# Reading a nanobody interface, one mutant at a time

Target, a DUF721 domain-containing protein from Bacteroidota: MKSLEELFGDYAQKPELDGKLKETRIRQAWASIAGEYIDKYTTYLRLRDDSLLVEINDSTLRHELFLHKEEVLEKVNAFLGEQLVNHIQIR
Starting binder, a nanobody: QVQLVESGGSLVQPGGSLRLSCAASGRTSSIRLMGWFRQAPGKEREFVAAISLTFPEINYADSAKGRFTLSRDNTKNTVYLQMNSLKPDDTAVYYCAASGSLFIHSGADRWNYWGQGTQVTVSS

Backbone model:
């Protein structure tokens, strides 16, 4: 009989659930990925397929993140351990 | 096209304090980060501290935490490294560095602009 961790791992192999687990990992570690200042002003985070949506409650920070989207993606994919997120929307 | 000029390096006794400064000039609108690295003889260049010019983020190396304070003036063109409780192990050439990256990296190869360095010597 599989342990809870093994069942959770098997379940995570399904595409839809795998996406939700990646999103949850990113959300829970957002302060470590992006820094505490960005985390403080992040009001929403969602992953759909390979596209990450991040809503930022500060217009200057939002603009800088938009200009540096590739650096944000690099940080996220480094955290995930592989190139899994290919697009980011900064709102 | 960014020039960095360090100043403030000196000989000090153990337990003493020293304040380094770095002034940036040139195309400074392209930089997002300023920071300090140091290099002791026979060692690789080591991250000390860096500050974002864009938002209030500062990172310190473990060897600097609690003893060194990085700050900047309101113009965003000059940063200061206040070094307290200095030890002989802090003896090094201190380099100012700048980058156009948004996120601070401890690897020296991720930094685009470098000053010529200022010598700090901590000795009895």
């Amino acid at each position: 009989m599989k342990s809870l961790e093994e069942l959770f791992g098997d379940y995570a192999q399904k595409p839809e659930l795998d996406g939700k687990l990646k999103e949850t990992r990113i959300r829970q570690a957002w302060a470590s990925i992006a820094g505490e200042y960005i985390d403080k002003y992040t009001t929403y985070l969602r992953l759909r397929d390979d596209s990450l949506l991040v809503e930022i409650n500060d217009s200057t920070l939002r603009h800088e993140l938009f200009l540096h989207k590739e650096e944000v993606l690099e940080k996220v994919n480094a955290f995930l351990g592989e190139q899994l997120v290919n697009h980011i929307q900064i709102r | 096209q960014v020039q960095l000029v360090e100043s403030g390096g000196s000989l000090v006794q153990p337990g003493g304090s020293l304040r380094l400064s770095c002034a940036a000039s040139g195309r400074t609108s392209s930089i997002r980060l300023m920071g300090w690295f140091r290099q002791a003889p026979g060692k690789e260049r080591e991250f000390v501290a860096a500050i974002s010019l864009t938002f209030p983020e500062i990172n310190y190396a473990d060897s600097a935490k609690g003893r060194f304070t990085l700050s900047r003036d309101n113009t965003k063109n000059t940063v200061y490294l206040q070094m307290n409780s200095l030890k002989p192990d802090d003896t090094a050439v201190y380099y100012c560095a700048a980058s156009g990256s948004l996120f601070i990296h401890s690897g020296a190869d991720r930094w685009n602009y470098w000053g010529q360095g200022t010598q700090v010597t901590v000795s009895s």

The site is mostly helical. Target residues Y37, I38, L61, L65 and V72 offer nonpolar surface, E64, E71 and E74 supply negative charge, and H68 and K75 sit among them. A34, G35 and T60 complete the patch.

The binder reaches it with three loops, CDR1, CDR2 and CDR3, and its residues are numbered sequentially along the chain. At the start, R32 (CDR1) pairs with E64. In CDR2, T54 touches E64, F55 covers Y37, I38 and L61, and P56 rests on Y37. In CDR3, L102 and F103 lie against the helices, and R110 pairs with E74.

Every structure and every outcome here is computed by a prediction model; no assay has measured any of it.

Each mutant below is built on the incumbent, the best design so far. Try to guess each answer before reading it.

## 1. S101R

Q: Binder S101, in CDR3, only grazes target E71. What happens when this small polar residue becomes a long, positively charged arginine?

A: The change is predicted to be helpful, and the mutant becomes the incumbent. R101 now lies along E71 and forms a salt bridge with E74. Binder R32 also gains contact with H68, including a hydrogen bond. The likely reason is charge: an arginine suits a surface rich in glutamates.

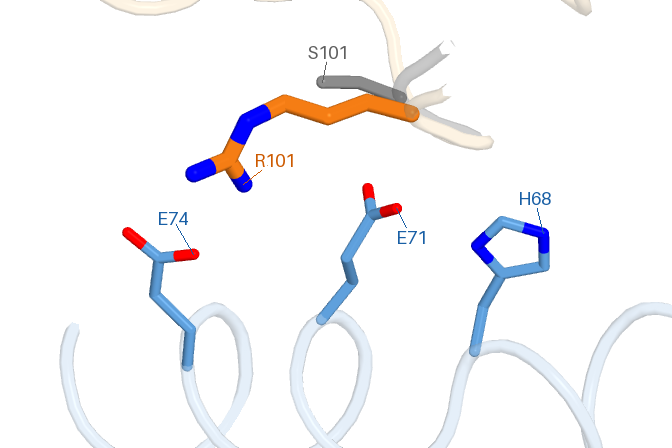
Close-up of S101R with target residues H68, E71 and E74; the old side chain is gray, the new one orange and the target's residues blue. The close-ups each come from a single predicted structure, whose polar contacts are dashed; the description keeps to bonds found in a majority of the models.

## 2. E57W, R101K and F103K

Q: E57 (CDR2) lightly touches G35. R101 contacts E71 and pairs with E74, while F103 (CDR3) covers I38, E71, V72 and K75. How does the mutant fare with tryptophan at 57 and lysine at both 101 and 103?

A: It underperforms the incumbent in silico by a wide margin, so S101R stands alone. The model no longer settles on a placement for the binder, leaving no new contacts to read. One plausible contributor is F103K, which puts a charge where a nonpolar ring faced I38 and V72, but the three changes can't be separated.

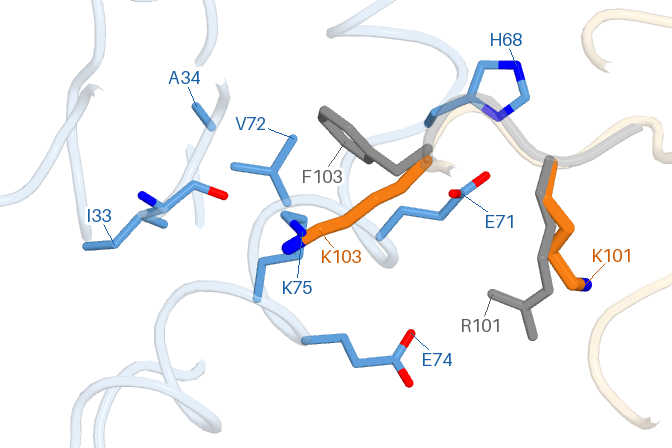
Close-up of R101K and F103K, laid onto the incumbent's pose, with target residues I33, A34, H68, E71, V72, E74 and K75.

## 3. G100S and L102F

Q: G100 (CDR3) brushes H68. Its neighbor L102 rests on E64, L65 and H68, and its backbone hydrogen-bonds to E71. Is a serine at 100 with a larger, aromatic phenylalanine at 102 an improvement?

A: The pair is strongly disfavored by the calculation, and the incumbent stays. F102 keeps the old contacts and adds I38, and the side chain of E57 hydrogen-bonds to the backbone of E36. Elsewhere, R32 loses its hydrogen bond to H68, T54 leaves E64 and F55 leaves I38. Those losses may matter, though they hardly account for so large a drop.

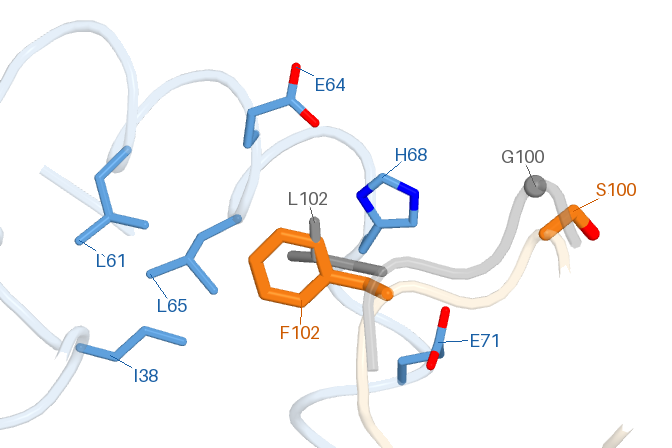
Close-up of G100S and L102F with target residues I38, L61, E64, L65, H68 and E71.

## 4. T54F and G100N

Q: T54 (CDR2) touches only E64, and G100 still just brushes H68. What do a phenylalanine at 54 and an asparagine at 100 do together?

A: This mutant outperforms the incumbent in silico, and both changes are carried forward. F54 reaches T60 and L61 as well as E64, while N100 touches H68 as lightly as glycine did. There are costs: R32 loses its contacts with H68, and L102 leaves L65. The wider nonpolar contact of F54 is a likely reason, but the pair is not separated here.

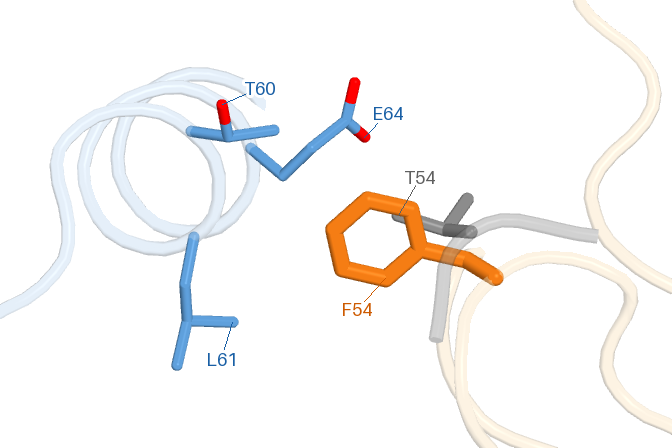
Close-up of T54F with target residues T60, L61 and E64.

## 5. R32N and R110D

Q: Two arginines each hold a glutamate: R32 (CDR1) pairs with E64, and R110 (CDR3) pairs with E74. What if they become a neutral asparagine and a negatively charged aspartate?

A: Predicted affinity falls sharply, and the incumbent is unchanged. N32 hydrogen-bonds to H68 but gives up the salt bridge, and D110 has no lasting contact with the target. Charge probably explains much of this, since two positive partners for glutamates vanish and one is replaced by a negative group.

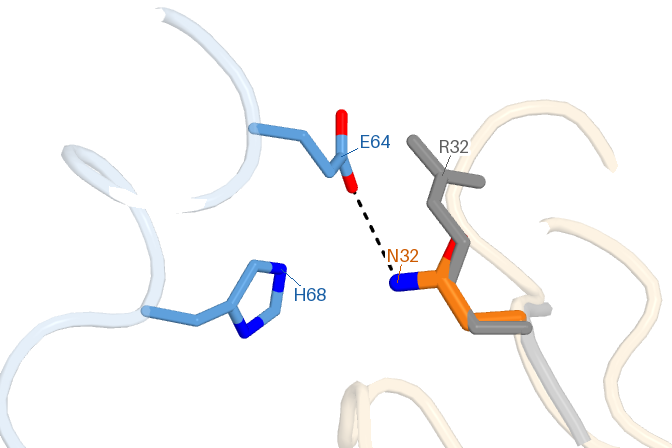
Close-up of R32N with target residues E64 and H68.

## 6. F55L, I58V and N100G

Q: F55 (CDR2) covers Y37, I38 and L61. I58, also in CDR2, has no lasting target contact, and N100 grazes H68. What follows from leucine at 55, valine at 58 and a return to glycine at 100?

A: The mutant is favored by the calculation and replaces the incumbent, with all three changes kept. L55 still rests on Y37 and I38 but gives up L61. V58 stays out of contact, and G100 brushes H68 as before. The contacts don't explain the gain, and none of the three changes can claim it alone.

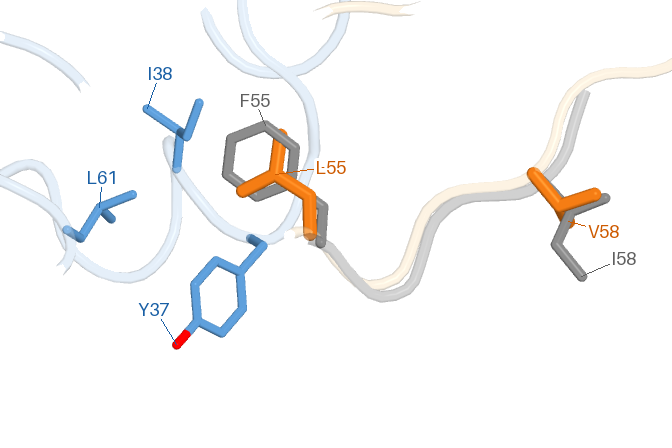
Close-up of F55L and I58V with target residues Y37, I38 and L61.

## 7. F54Y, R101K and L102Q

Q: F54 lies on T60, L61 and E64. R101 now pairs with both E71 and E74, and L102 contacts H68 while its backbone hydrogen-bonds to E71. Can tyrosine, lysine and glutamine take over these three places?

A: Together they are expected to hurt badly, and the incumbent remains. The binder has no reliable predicted placement, so no replacement contacts can be described. All three changes add polarity or alter a charged group, and polar glutamine in place of nonpolar leucine may be part of the trouble, but the blame can't be divided.

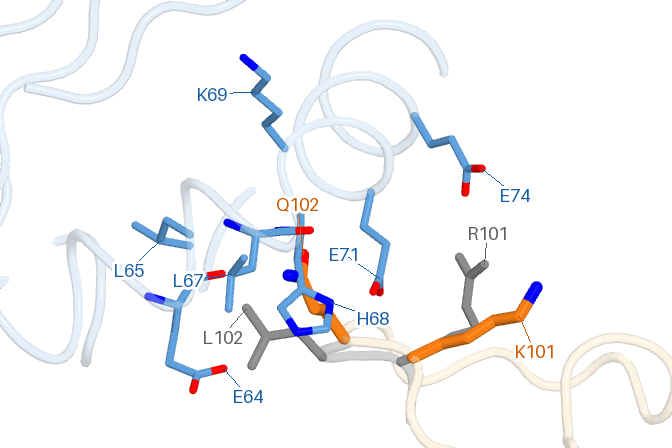
Close-up of R101K and L102Q, laid onto the incumbent's pose, with target residues E64, L65, L67, H68, K69, E71 and E74.

## 8. D109E

Q: D109 (CDR3) has no lasting contact with the target. Does it matter if its acidic side chain becomes slightly longer?

A: The change is predicted to be harmless: the mutant scores about level with the incumbent, which stays in place. E109 makes no lasting contact either. That fits a change that keeps the charge at a position away from the interface.

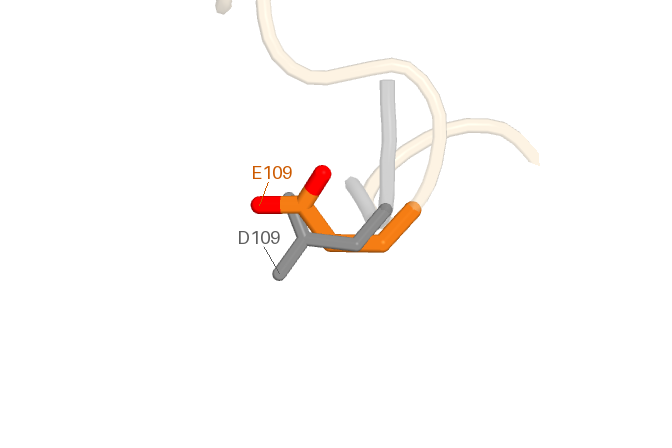
Close-up of D109E, with no target residue near enough to be drawn.

## 9. F54Y, L102V and F103L

Q: Three contact residues change at once. F54 covers T60, L61 and E64; L102 meets H68; F103 lies on I38, E71, V72 and K75. The backbones of 102 and 103 both hydrogen-bond to E71. Will tyrosine, valine and leucine do the same work?

A: The mutant falls far behind the incumbent in silico and is set aside. Its predicted placement is unreliable, so the new contacts are unknown. Valine and leucine are nonpolar but smaller than the residues they replace, and may fill the surface less well. How much each change contributes is unclear.

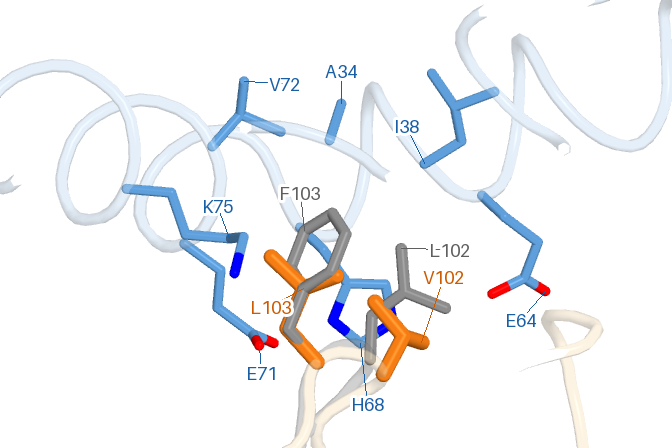
Close-up of L102V and F103L, laid onto the incumbent's pose, with target residues A34, I38, E64, H68, E71, V72 and K75.

## 10. F54H

Q: Here F54 changes alone. It lies against T60, L61 and E64. What does a histidine, also aromatic but more polar, do there?

A: It is predicted to be harmful, and the incumbent keeps F54. H54 hydrogen-bonds to E64 but no longer covers T60 or L61. R32 regains its contacts with H68, while L55 leaves I38. Since this is the only change, the result speaks directly for phenylalanine over histidine, probably because the nonpolar ring suits L61 better.

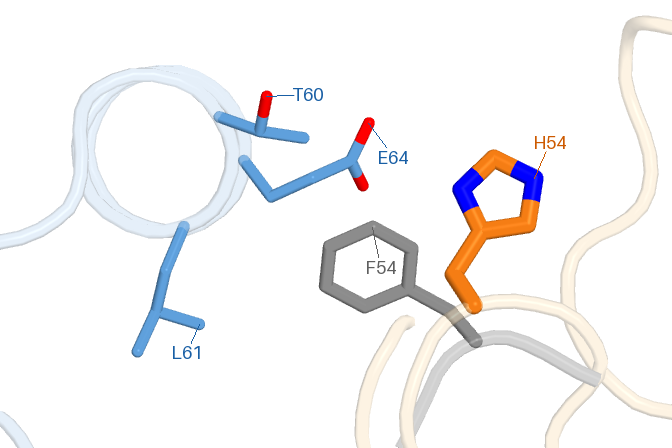
Close-up of F54H with target residues T60, L61 and E64.

## 11. R32K, P56L and R110L

Q: R32 pairs with E64, P56 (CDR2) rests on Y37, and R110 pairs with E74. What if 32 keeps its positive charge as lysine, while 56 and 110 both become leucine?

A: Predicted affinity falls, and the incumbent holds. K32 preserves the salt bridge with E64 and even adds contact with H68. L56 and L110, however, have no lasting target contact. The missing charge at 110 is a likely factor, alongside the lost contact with Y37.

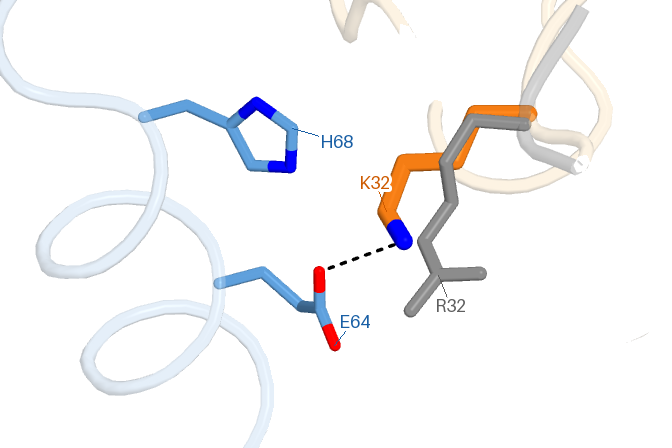
Close-up of R32K with target residues E64 and H68.

## 12. H105Y and D109E

Q: Neither H105 nor D109, both in CDR3, has a lasting contact with the target. Does a tyrosine at 105, combined with glutamate at 109, add anything?

A: By the calculation the mutant is neutral, about equal to the incumbent, which stays. Y105 gains a hydrogen bond to E71, but R101 loses its salt bridges with E71 and E74. A gain offset by a loss would fit this result. E109 remains out of contact.

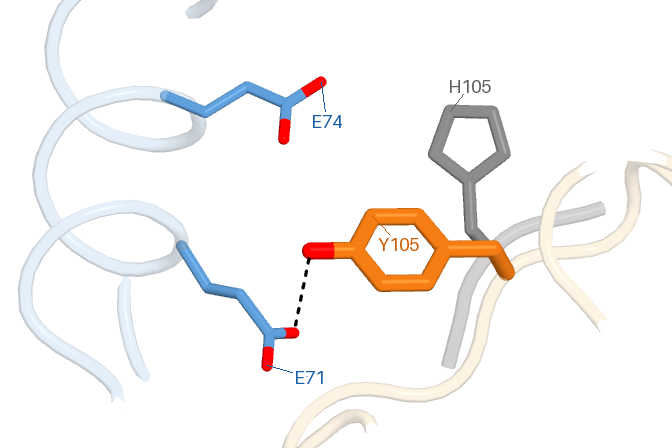
Close-up of H105Y with target residues E71 and E74.

## 13. F54L, G100R and L102Y

Q: F54 covers T60, L61 and E64, G100 brushes H68, and L102 contacts H68 with a backbone hydrogen bond to E71. How do leucine, arginine and tyrosine perform in their places?

A: The mutant is expected to hurt binding severely, so the incumbent is kept. The model gives no dependable placement. Leucine at 54 is nonpolar but lacks an aromatic ring, which may matter; the bulkier residues at 100 and 102 are equally open to suspicion.

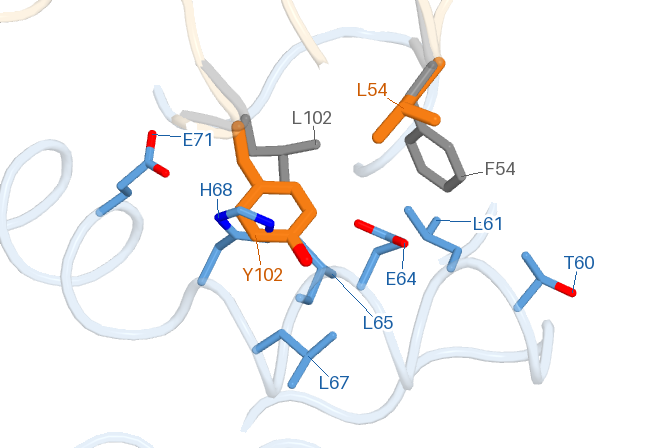
Close-up of F54L and L102Y, laid onto the incumbent's pose, with target residues T60, L61, E64, L65, L67, H68 and E71.

## 14. F54T and L102A

Q: What if two nonpolar contacts shrink together, with F54 returning to threonine and L102, which rests on H68, becoming alanine?

A: This pair is heavily disfavored by the calculation, and the incumbent survives. No trustworthy placement emerges. Threonine at 54 was compatible with a predicted interface when L102 was present, so the combined loss of nonpolar bulk is a reasonable suspect.

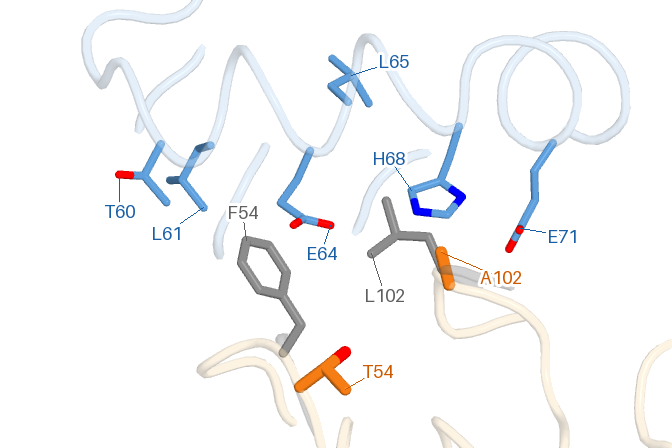
Close-up of F54T and L102A with target residues T60, L61, E64, L65, H68 and E71.

## 15. P56V, G100F and L102F

Q: P56 rests on Y37, G100 grazes H68, and L102 contacts H68. Do valine at 56 and phenylalanine at both 100 and 102 strengthen the interface?

A: The mutant underperforms in silico, and the incumbent stays. F102 touches E64, L65 and H68 and keeps its backbone hydrogen bond to E71, yet F100 only grazes H68 and V56 loses Y37. That lost contact may contribute, but the contacts leave the result partly unexplained.

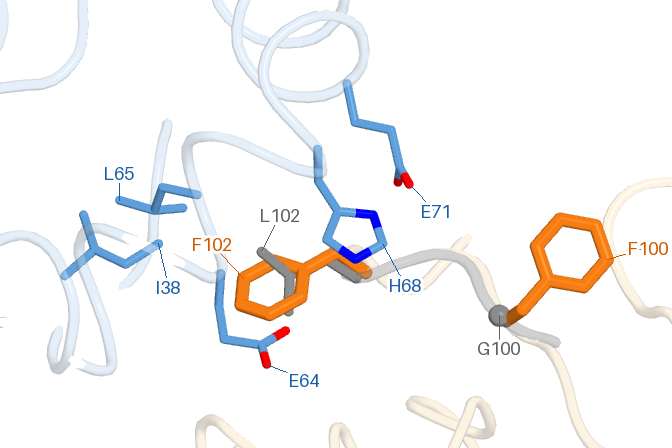
Close-up of G100F and L102F with target residues I38, E64, L65, H68 and E71.

## 16. P56I and F103D

Q: P56 sits on Y37, and F103 covers I38, E71, V72 and K75. What do isoleucine and a negatively charged aspartate do instead?

A: They are predicted to be very harmful together, and neither is adopted. The binder's placement is again uncertain. Aspartate is a poor match for nonpolar I38 and V72 and would bring negative charge near E71, a likely problem even though P56I changes too.

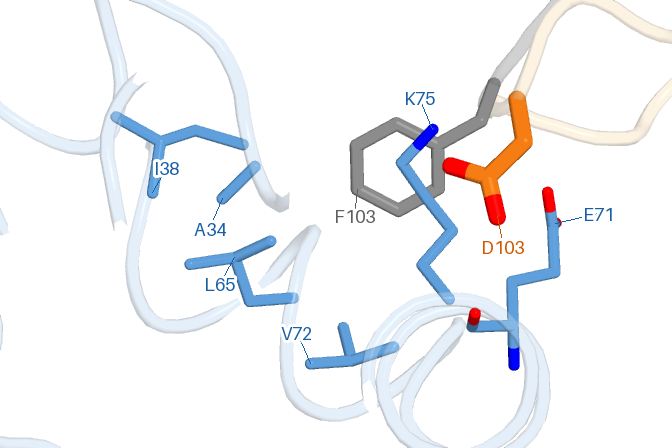
Close-up of F103D, laid onto the incumbent's pose, with target residues A34, I38, L65, E71, V72 and K75.

## 17. R32H, F54R and L55Y

Q: R32 pairs with E64, F54 covers T60, L61 and E64, and L55 rests on Y37 and I38. Can histidine at 32, arginine at 54 and tyrosine at 55 rearrange these roles successfully?

A: Predicted affinity falls steeply, and the incumbent is retained. R54 forms a salt bridge with E64 but leaves T60 and L61, while H32 merely grazes H68. Y55 adds L61 and L102 adds L65, yet R101 loses its salt bridge with E71. Moving the charge to 54 probably sacrifices useful nonpolar contact.

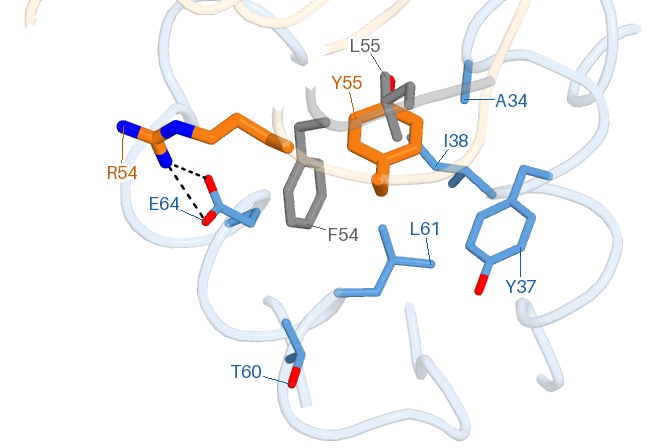
Close-up of F54R and L55Y with target residues A34, Y37, I38, T60, L61 and E64.

## The final design

The overall best is the mutant from heading 6. It differs from the start by S101R, T54F, F55L and I58V, with G100 back to its original glycine, and is predicted to be far better than the start.

Final binder: QVQLVESGGSLVQPGGSLRLSCAASGRTSSIRLMGWFRQAPGKEREFVAAISLFLPEVNYADSAKGRFTLSRDNTKNTVYLQMNSLKPDDTAVYYCAASGRLFIHSGADRWNYWGQGTQVTVSS

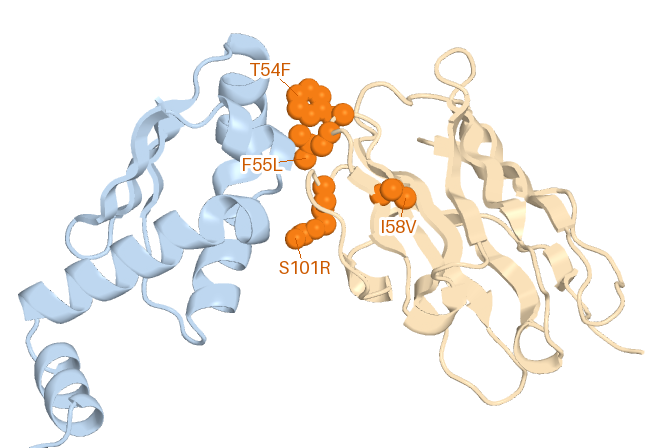
The whole final complex, with the target pale blue, the binder pale orange, and the side chains that differ from the start as orange spheres.

## What this target wants from a binder

The predictions favor positive charge facing the glutamates. R101 has the clearest support, because S101R is tested alone; lysine there appears only in failing combinations. R32 and R110 pair with E64 and E74, and every mutant that alters them does worse, though always with other changes. At 32, lysine can keep the salt bridge.

They also favor nonpolar side chains between the charges. Phenylalanine at 54 suits T60 and L61, and histidine alone is worse there. F103 fits beside I38 and V72; lysine, leucine and aspartate all appear in mutants that fail badly. L102 is best left as leucine on present evidence, since no mutant replacing it does better, but none tests it alone. Leucine at 55 belongs to a favored combination, and P56 keeps contact with Y37 that leucine and valine lose.

Avoid negative charge near the glutamates, and avoid trading nonpolar contact for a single polar one. Be wary of bulk at 100, where glycine serves well, although the evidence is mixed with other changes. Position 109 tolerates glutamate, with little predicted effect. Finally, more contacts do not guarantee a better prediction: phenylalanine at 102 gains some in both of its mutants, and both fall short.